# Tuning a minibinder against a bacterial antidote protein

The starting design is an 81-residue minibinder: EPDYVEVKDEDDDDEYIIFIIKKKDGIIDYIVVDKDQKMFFYRNGKKIFEIPKNKQGKIMRYLKKGKIKSKKDVEKIIKEQ

Its target is a putative addiction module antidote protein from bacteria: MAKTYRTHEEATVEMFRKDPQLAADYLNSVLEDGDETDLMLALRTLSKAFGGVQEVARQADVNAHTLYRTLSEKGNPELKTLSAILKAMGMRLAIQPLSPQGQHQAHT

Structure prediction before any mutation:
């Protein structure tokens, strides 16, 4: 059998399709130590796992051309738009207090 | 730097994803994701340790950004609180 090669992005997209919690963990890691550019590009990658930018735009009720620009390096979506994009991917924003002195522990 | 090889058995029963970390001086370090989405660190064909599920997302992001150059980089992420 011949070996198949995929880019890192293609492999990441496939893994997100199989495990939405992994996609959420990936995004949350961006929020921990990434910047806004990292967040927009991560959302673009995730959109590919959820049918692509056109399908995410349709579900979020935003213009697809506008969404494509929003998910670029210089994109800065309004909160309503970000929330709609996340909802189209089966996610919602959640607020967590910062851990004192660098501790970061989820408490159930 | 984020190169990978997907390798399948000749019987095509098992698919897995491989992320190459290091390929130097006779050492090949890589990360394998199996069909059940379990993630492991490998060296020269041998499974060395499993990467916990809650660390997989950060590992994937750091692999994409080229921030994982060695076994130590992986271990550092696993040990974070």
């Amino acid at each position: 059998m011949a070996k198949t090669y995929r880019t890192h992005e293609e492999a990441t997209v496939e893994m997100f399709r199989k495990d939405p919690q992994l996609a959420a963990d990936y995004l949350n890691s961006v929020l921990e130590d990434g910047d806004e550019t990292d967040l927009m590009l991560a959302l673009r990658t995730l959109s590919k796992a959820f049918g692509g930018v056109q399908e995410v735009a349709r579900q979020a009720d935003v213009n697809a051309h506008t969404l494509y620009r929003t998910l670029s390096e210089k994109g800065n979506p309004e909160l309503k738009t970000l929330s709609a994009i996340l909802k189209a991917m089966g996610m919602r924003l959640a607020i967590q207090p910062l851990s004192p002195q660098g501790q970061h522990q989820a408490h159930t | 730097e984020p190169d990978y090889v997907e390798v399948k058995d000749e019987d095509d029963d098992d698919e897995y994803i491989i992320f190459i970390i290091k390929k130097k001086d006779g050492i090949i370090d890589y990360i394998v994701v199996d069909k059940d989405q379990k993630m492991f660190f490998y060296r020269n064909g041998k499974k060395i340790f499993e990467i916990p599920k809650n660390k997989q997302g950060k590992i994937m992001r750091y692999l994409k950004k080229g921030k994982i150059k060695s076994k130590k980089d992986v271990e550092k992420i696993i040990k974070e609180q």

The binder's first strand runs along the target's N-terminal loop, other strands cover target M15, and its first helix lies against target Y26, S29 and D33. All structures and binding effects here are computed, so experiments could tell a different story.

Each step edits the baseline, meaning the best binder so far. Edits carry forward only where stated.

## Step 1

Q: Binder K8, in a loop, grazes target M1. What does K8I do?

A: The edit is predicted to be tolerated. Isoleucine rests against target M1, but a contact with a probably mobile chain end may be worth little.

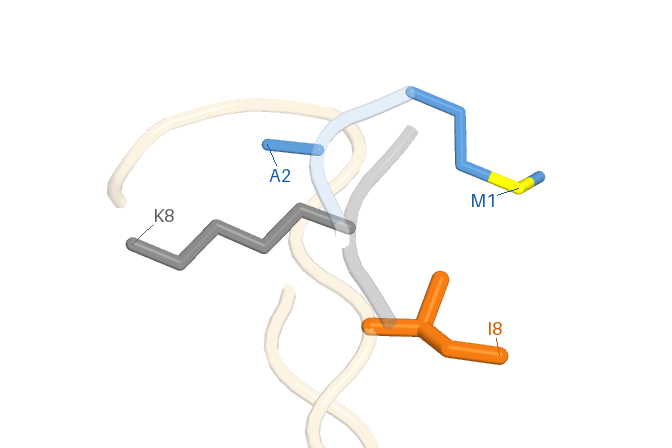
K8I near target M1 and A2, with the old side chain gray, the new one orange and target residues blue. The close-ups each come from a single predicted structure, whose polar contacts are dashed; some don't hold up in repeat predictions, and the text doesn't count them.

## Step 2

Q: Binder M60 nestles among target T12, M15, F16, L22 and Y26. How does M60W fare?

A: It is predicted to be severely damaging. No reliable binding pose emerges, probably because tryptophan is too bulky for this largely hydrophobic pocket.

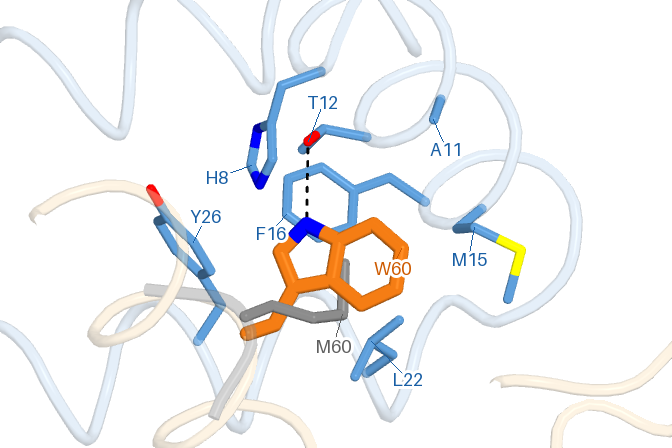
M60W among target T12, M15, F16, L22 and Y26.

## Step 3

Q: Binder D12 has no stable target contact, while G57 brushes target L22, Y26 and S29. What follows from D12Y with G57F?

A: The pair is predicted to be highly damaging, leaving the binder's placement uncertain. A ring replacing glycine may crowd the helix off the target, although D12Y could contribute.

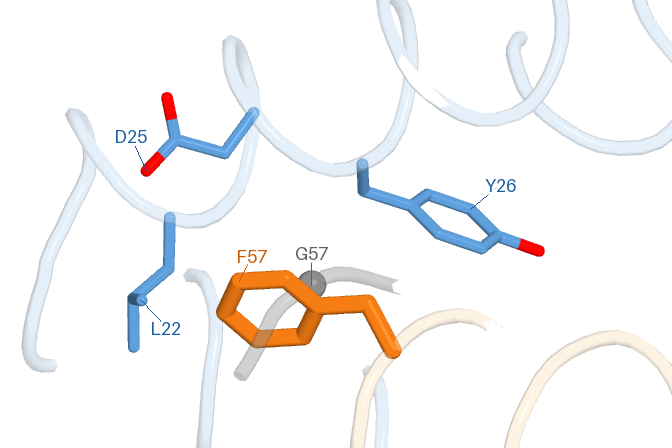
G57F beside target L22, D25 and Y26.

## Step 4

Q: Binder Y4 lies against target R6, T7 and H8, hydrogen-bonding to the backbone there, and binder L63 skims target H8. What about Y4F with L63R?

A: Together they are predicted to be severely damaging, with no dependable pose. Either the lost hydroxyl or a charge replacing hydrophobic leucine could be responsible.

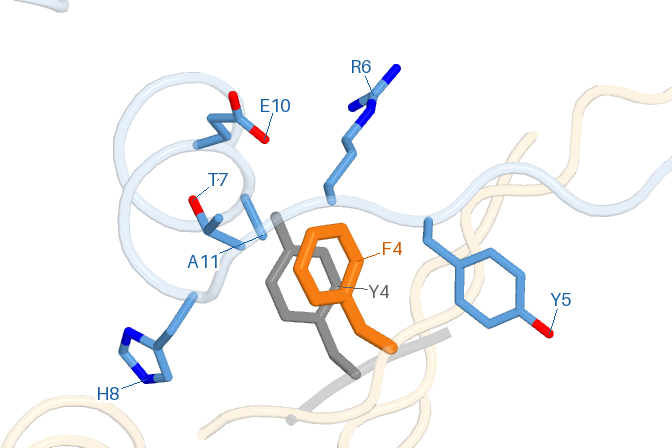
Y4F overlaid on the baseline pose, near target R6, T7 and H8.

## Step 5

Q: Binder Y4 contacts target R6 through H8, and binder V7 touches target K3. How do Y4A and V7I fare?

A: They are predicted to be tolerated. Alanine pairs with target R6 backbone to backbone, and isoleucine meets target M1. The tyrosine side chain appears dispensable, which casts suspicion on L63R in step 4.

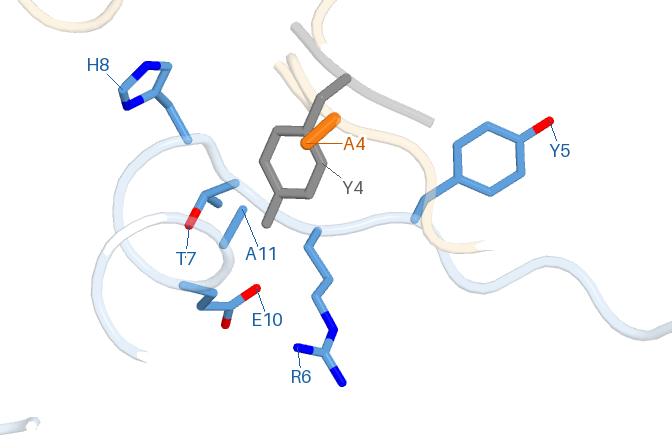
Y4A alongside target R6, T7 and H8.

## Step 6

Q: Binder Y62, on the first helix, hydrogen-bonds to target D33. What does Y62N do?

A: This single edit is predicted to be highly damaging, and no convincing pose remains. Asparagine can also form hydrogen bonds, but probably lacks the reach and bulk needed here.

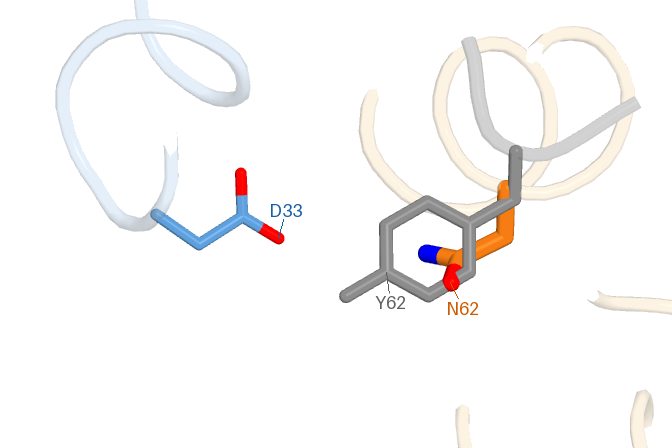
Y62N beside target D33.

## Step 7

Q: Binder I17, on the second strand, leans on target M15. What happens with I17Y?

A: The edit is predicted to be advantageous and joins the baseline. Tyrosine covers target A11 and M15 and hydrogen-bonds to target E14 and K18. A ring with a polar tip seems to suit this hydrophobic patch with its charged rim.

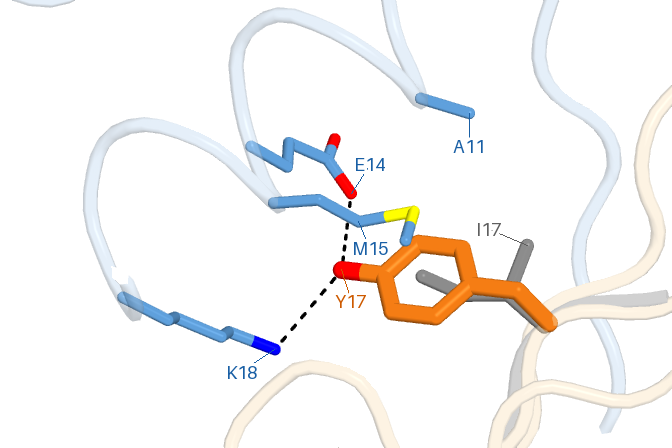
I17Y among target A11, E14, M15 and K18.

## Step 8

Q: Binder K64 now touches target H8 and forms a salt bridge with target E9, while binder K79 has no lasting target contact. How do K64R and K79E fare?

A: The pair is predicted to be advantageous, and both carry forward. Arginine lies against target E9 and L41 and hydrogen-bonds to target Y26 and T45. Binder E79 gains no partner, so arginine's broad hydrogen-bonding group is the likelier cause, though this step cannot separate them.

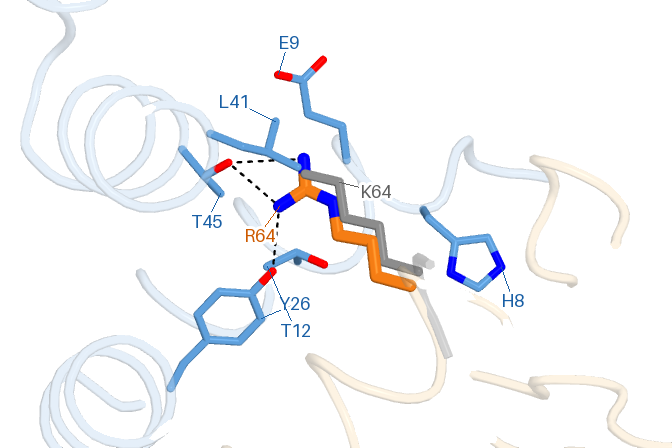
K64R near target E9, Y26, L41 and T45.

## Step 9

Q: Binder M60 contacts target T12, M15 and Y26. Binder R61 lies on target Y26, S29 and V30, hydrogen-bonds to that serine and forms salt bridges with target D33 and D38. What do M60L and R61F do?

A: They are predicted to be advantageous, and both enter the baseline. Leucine occupies the pocket and reaches target L22, while phenylalanine spreads across target Y26, S29, V30, D33, G34 and D38. Better hydrophobic packing may outweigh the lost salt bridges, but neither edit can be credited alone.

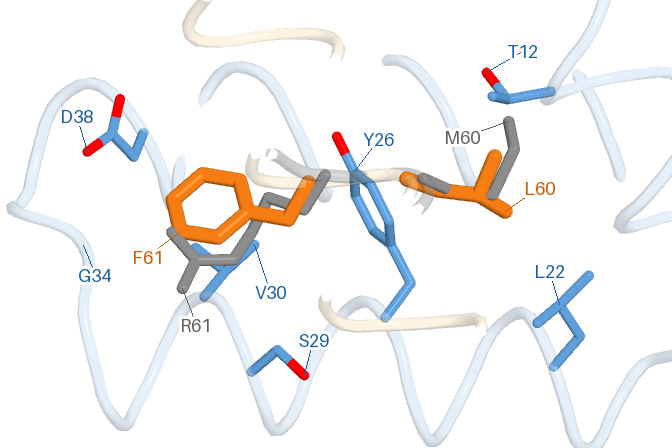
M60L and R61F against target L22, Y26, S29 and V30.

## Step 10

Q: Binder Y62 rests on and hydrogen-bonds to target D33, and binder L63 lightly contacts target H8. What follows from Y62K with L63N?

A: The combination is predicted to be severely damaging. The binder sits differently, with lysine forming a salt bridge to target E32 and asparagine making no stable contact. The original residues may help hold the helix in position.

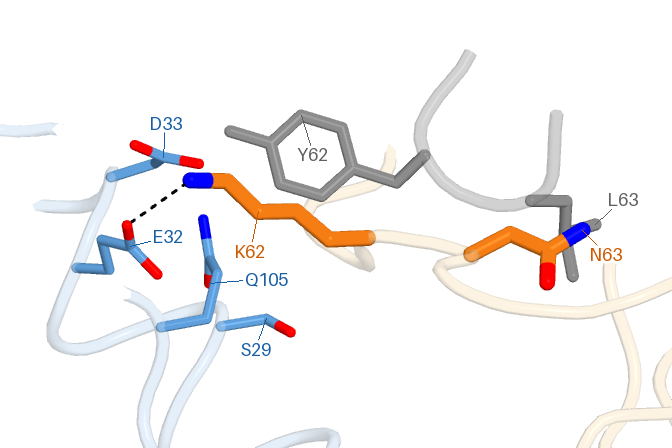
Y62K and L63N, with the binders overlaid, near target S29, E32 and D33.

## Step 11

Q: Binder Q37 touches target M15 and K18 and hydrogen-bonds to the methionine's backbone, while binder E79 has no target partner. What about Q37N with E79K?

A: These edits are predicted to be tolerated. Asparagine only grazes the target and lysine stays unengaged, suggesting that glutamine's contacts are optional. Restoring K79 without evident cost also points to K64R as the useful edit in step 8.

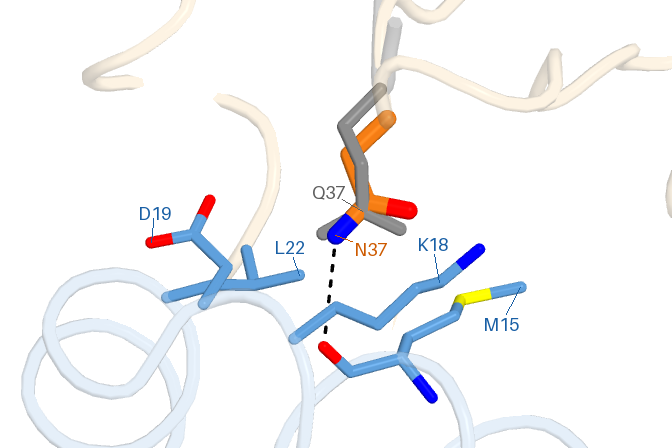
Q37N near target M15, K18 and D19.

## Step 12

Q: Binder Y17 contacts target A11, E14 and M15, and binder K53 forms a salt bridge with target D19. How do Y17R and K53L fare?

A: They are predicted to be damaging. Arginine pairs with target E14 but brings positive charge close to target K18, and leucine gives up lysine's salt bridge. Either effect could explain the decline.

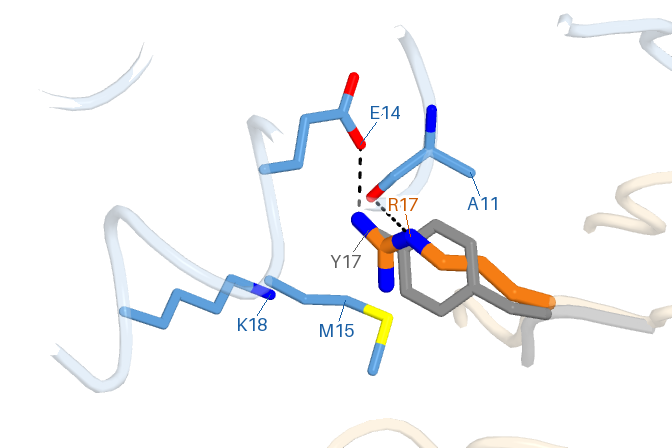
Y17R among target A11, E14, M15 and K18.

## Step 13

Q: Binder K8 now lacks a stable contact, and G57 skims target L22, D25, Y26 and S29. What do K8W and G57H do?

A: The pair is predicted to be damaging. Tryptophan meets target K3 and histidine engages target D25, Y26 and S29, but binder K58 loses hold of target S29 and D33. As in step 3, bulk at position 57 may disturb the helix's fit.

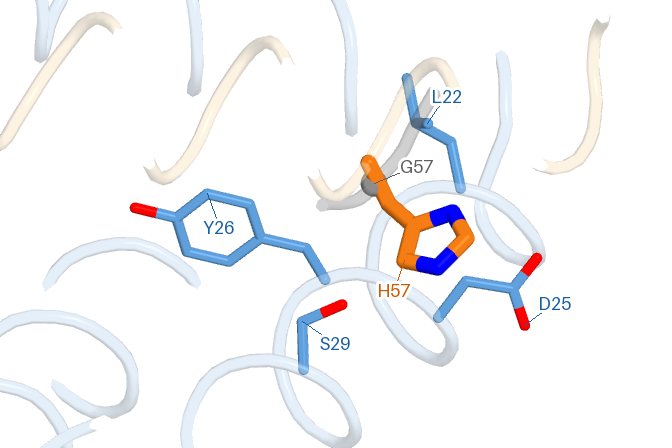
G57H beside target D25, Y26 and S29.

## Step 14

Q: Binder Y4 now rests on target T7, while binder E10 has no persistent contact. What happens with Y4H and E10W?

A: Together they are predicted to be tolerated. Histidine touches target Y5 and tryptophan finds no partner, consistent with both positions being permissive.

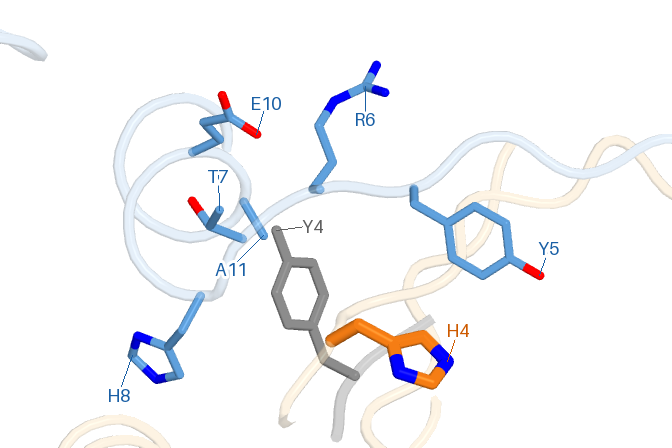
Y4H alongside target Y5, R6 and T7.

## Step 15

Q: Binder Y17 hydrogen-bonds to target E14, and binder L60 sits among target T12, M15, L22 and Y26. What about Y17H with L60I?

A: This combination is predicted to be damaging. Histidine keeps target A11 and M15 but misses E14. Isoleucine gains target F16 but loses target T12 and a backbone hydrogen bond to target H8. Shorter reach, altered branching or both may be responsible.

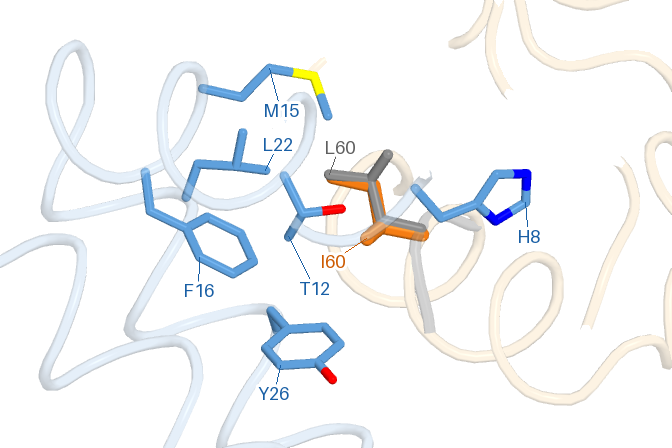
L60I among target T12, M15, F16, L22 and Y26.

## Step 16

Q: Binder E6, on the first strand, brushes target T4. How does E6Q fare?

A: It is predicted to be tolerated. Glutamine settles against target Y5, and the negative charge appears unimportant.

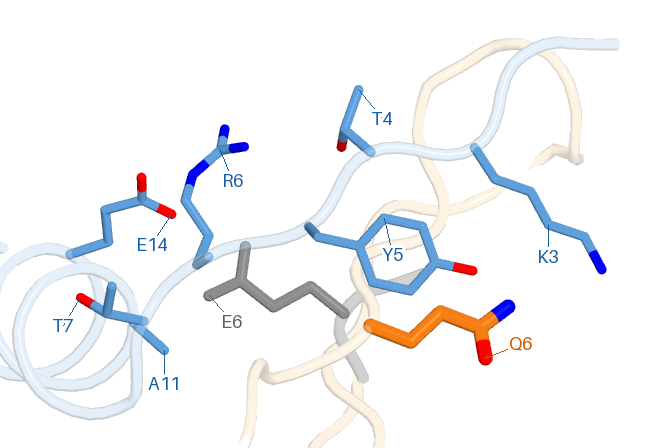
E6Q near target T4, Y5 and R6.

## Step 17

Q: Binder Q37, on the fourth strand, contacts target M15 and K18. What does Q37D do?

A: The edit is predicted to be tolerated. Aspartate forms a salt bridge with target K18, yet this position again seems to matter little.

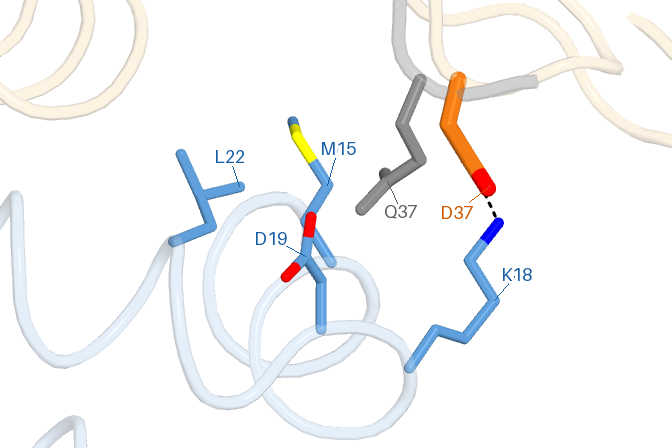
Q37D beside target M15, K18 and D19.

## Step 18

Q: Binder F19 covers target H8 and M15, while binder K58 touches target S29 and pairs with target D33. What follows from F19S with K58G?

A: The edits are predicted to be damaging in combination. Serine makes no lasting contact, glycine keeps only a backbone hydrogen bond to target S29, and binder Y17 loses target E14. Lost packing and the missing salt bridge may both contribute.

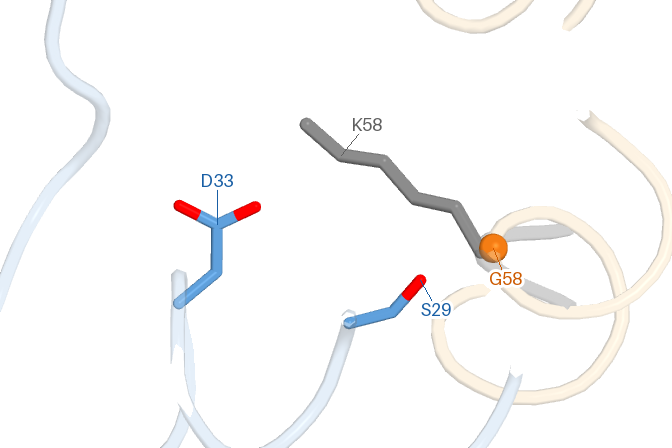
K58G near target S29 and D33.

## Step 19

Q: Binder loop residues K8 and E10 have no stable target contacts. How do K8R and E10H fare?

A: They are predicted to be tolerated. Arginine touches target M1 near the like-charged target K3, and histidine grazes the same methionine. Contacts at this chain end again seem to add little.

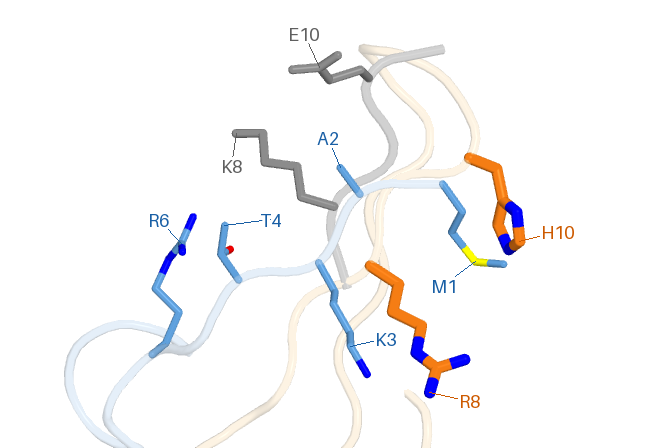
K8R and E10H near target M1, A2 and K3.

## What the target wants from a binder

The best design carries I17Y, M60L, R61F, K64R and K79E: EPDYVEVKDEDDDDEYYIFIIKKKDGIIDYIVVDKDQKMFFYRNGKKIFEIPKNKQGKILFYLRKGKIKSKKDVEKIIEEQ

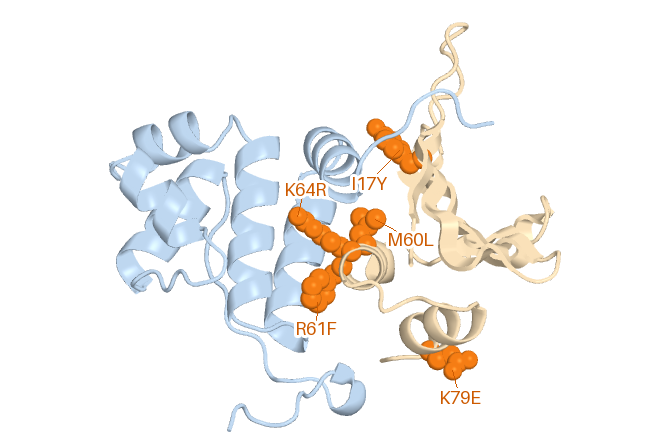
The whole complex, with the target pale blue, the binder pale orange and side chains that differ from the start as orange spheres.

This design is predicted to bind far better than the start, with a confidently modelled interface.

On the binder's first helix, the predictions favor a medium-sized hydrophobic residue, L60, in the pocket between target M15 and Y26, together with aromatic F61 over target Y26 and V30. They also favor Y62 reaching target D33 and R64 spanning target E9 and T45. Binder K53, K58 and K65 complement target aspartates, though their individual value is untested.

On the binder's sheet, the predictions favor Y17, which combines packing with a hydrogen bond to target E14, and probably aromatic F19 against target M15. Binder positions 4, 6, 10, 37 and 79 appear more forgiving, and extra contacts with the target's N-terminus bring no clear gain.

The predictions argue against tryptophan at binder position 60 and against replacing Y62. Less directly, because the evidence comes from paired edits, they discourage bulk at G57, polar or charged replacements for L63, and trimming F19 and K58.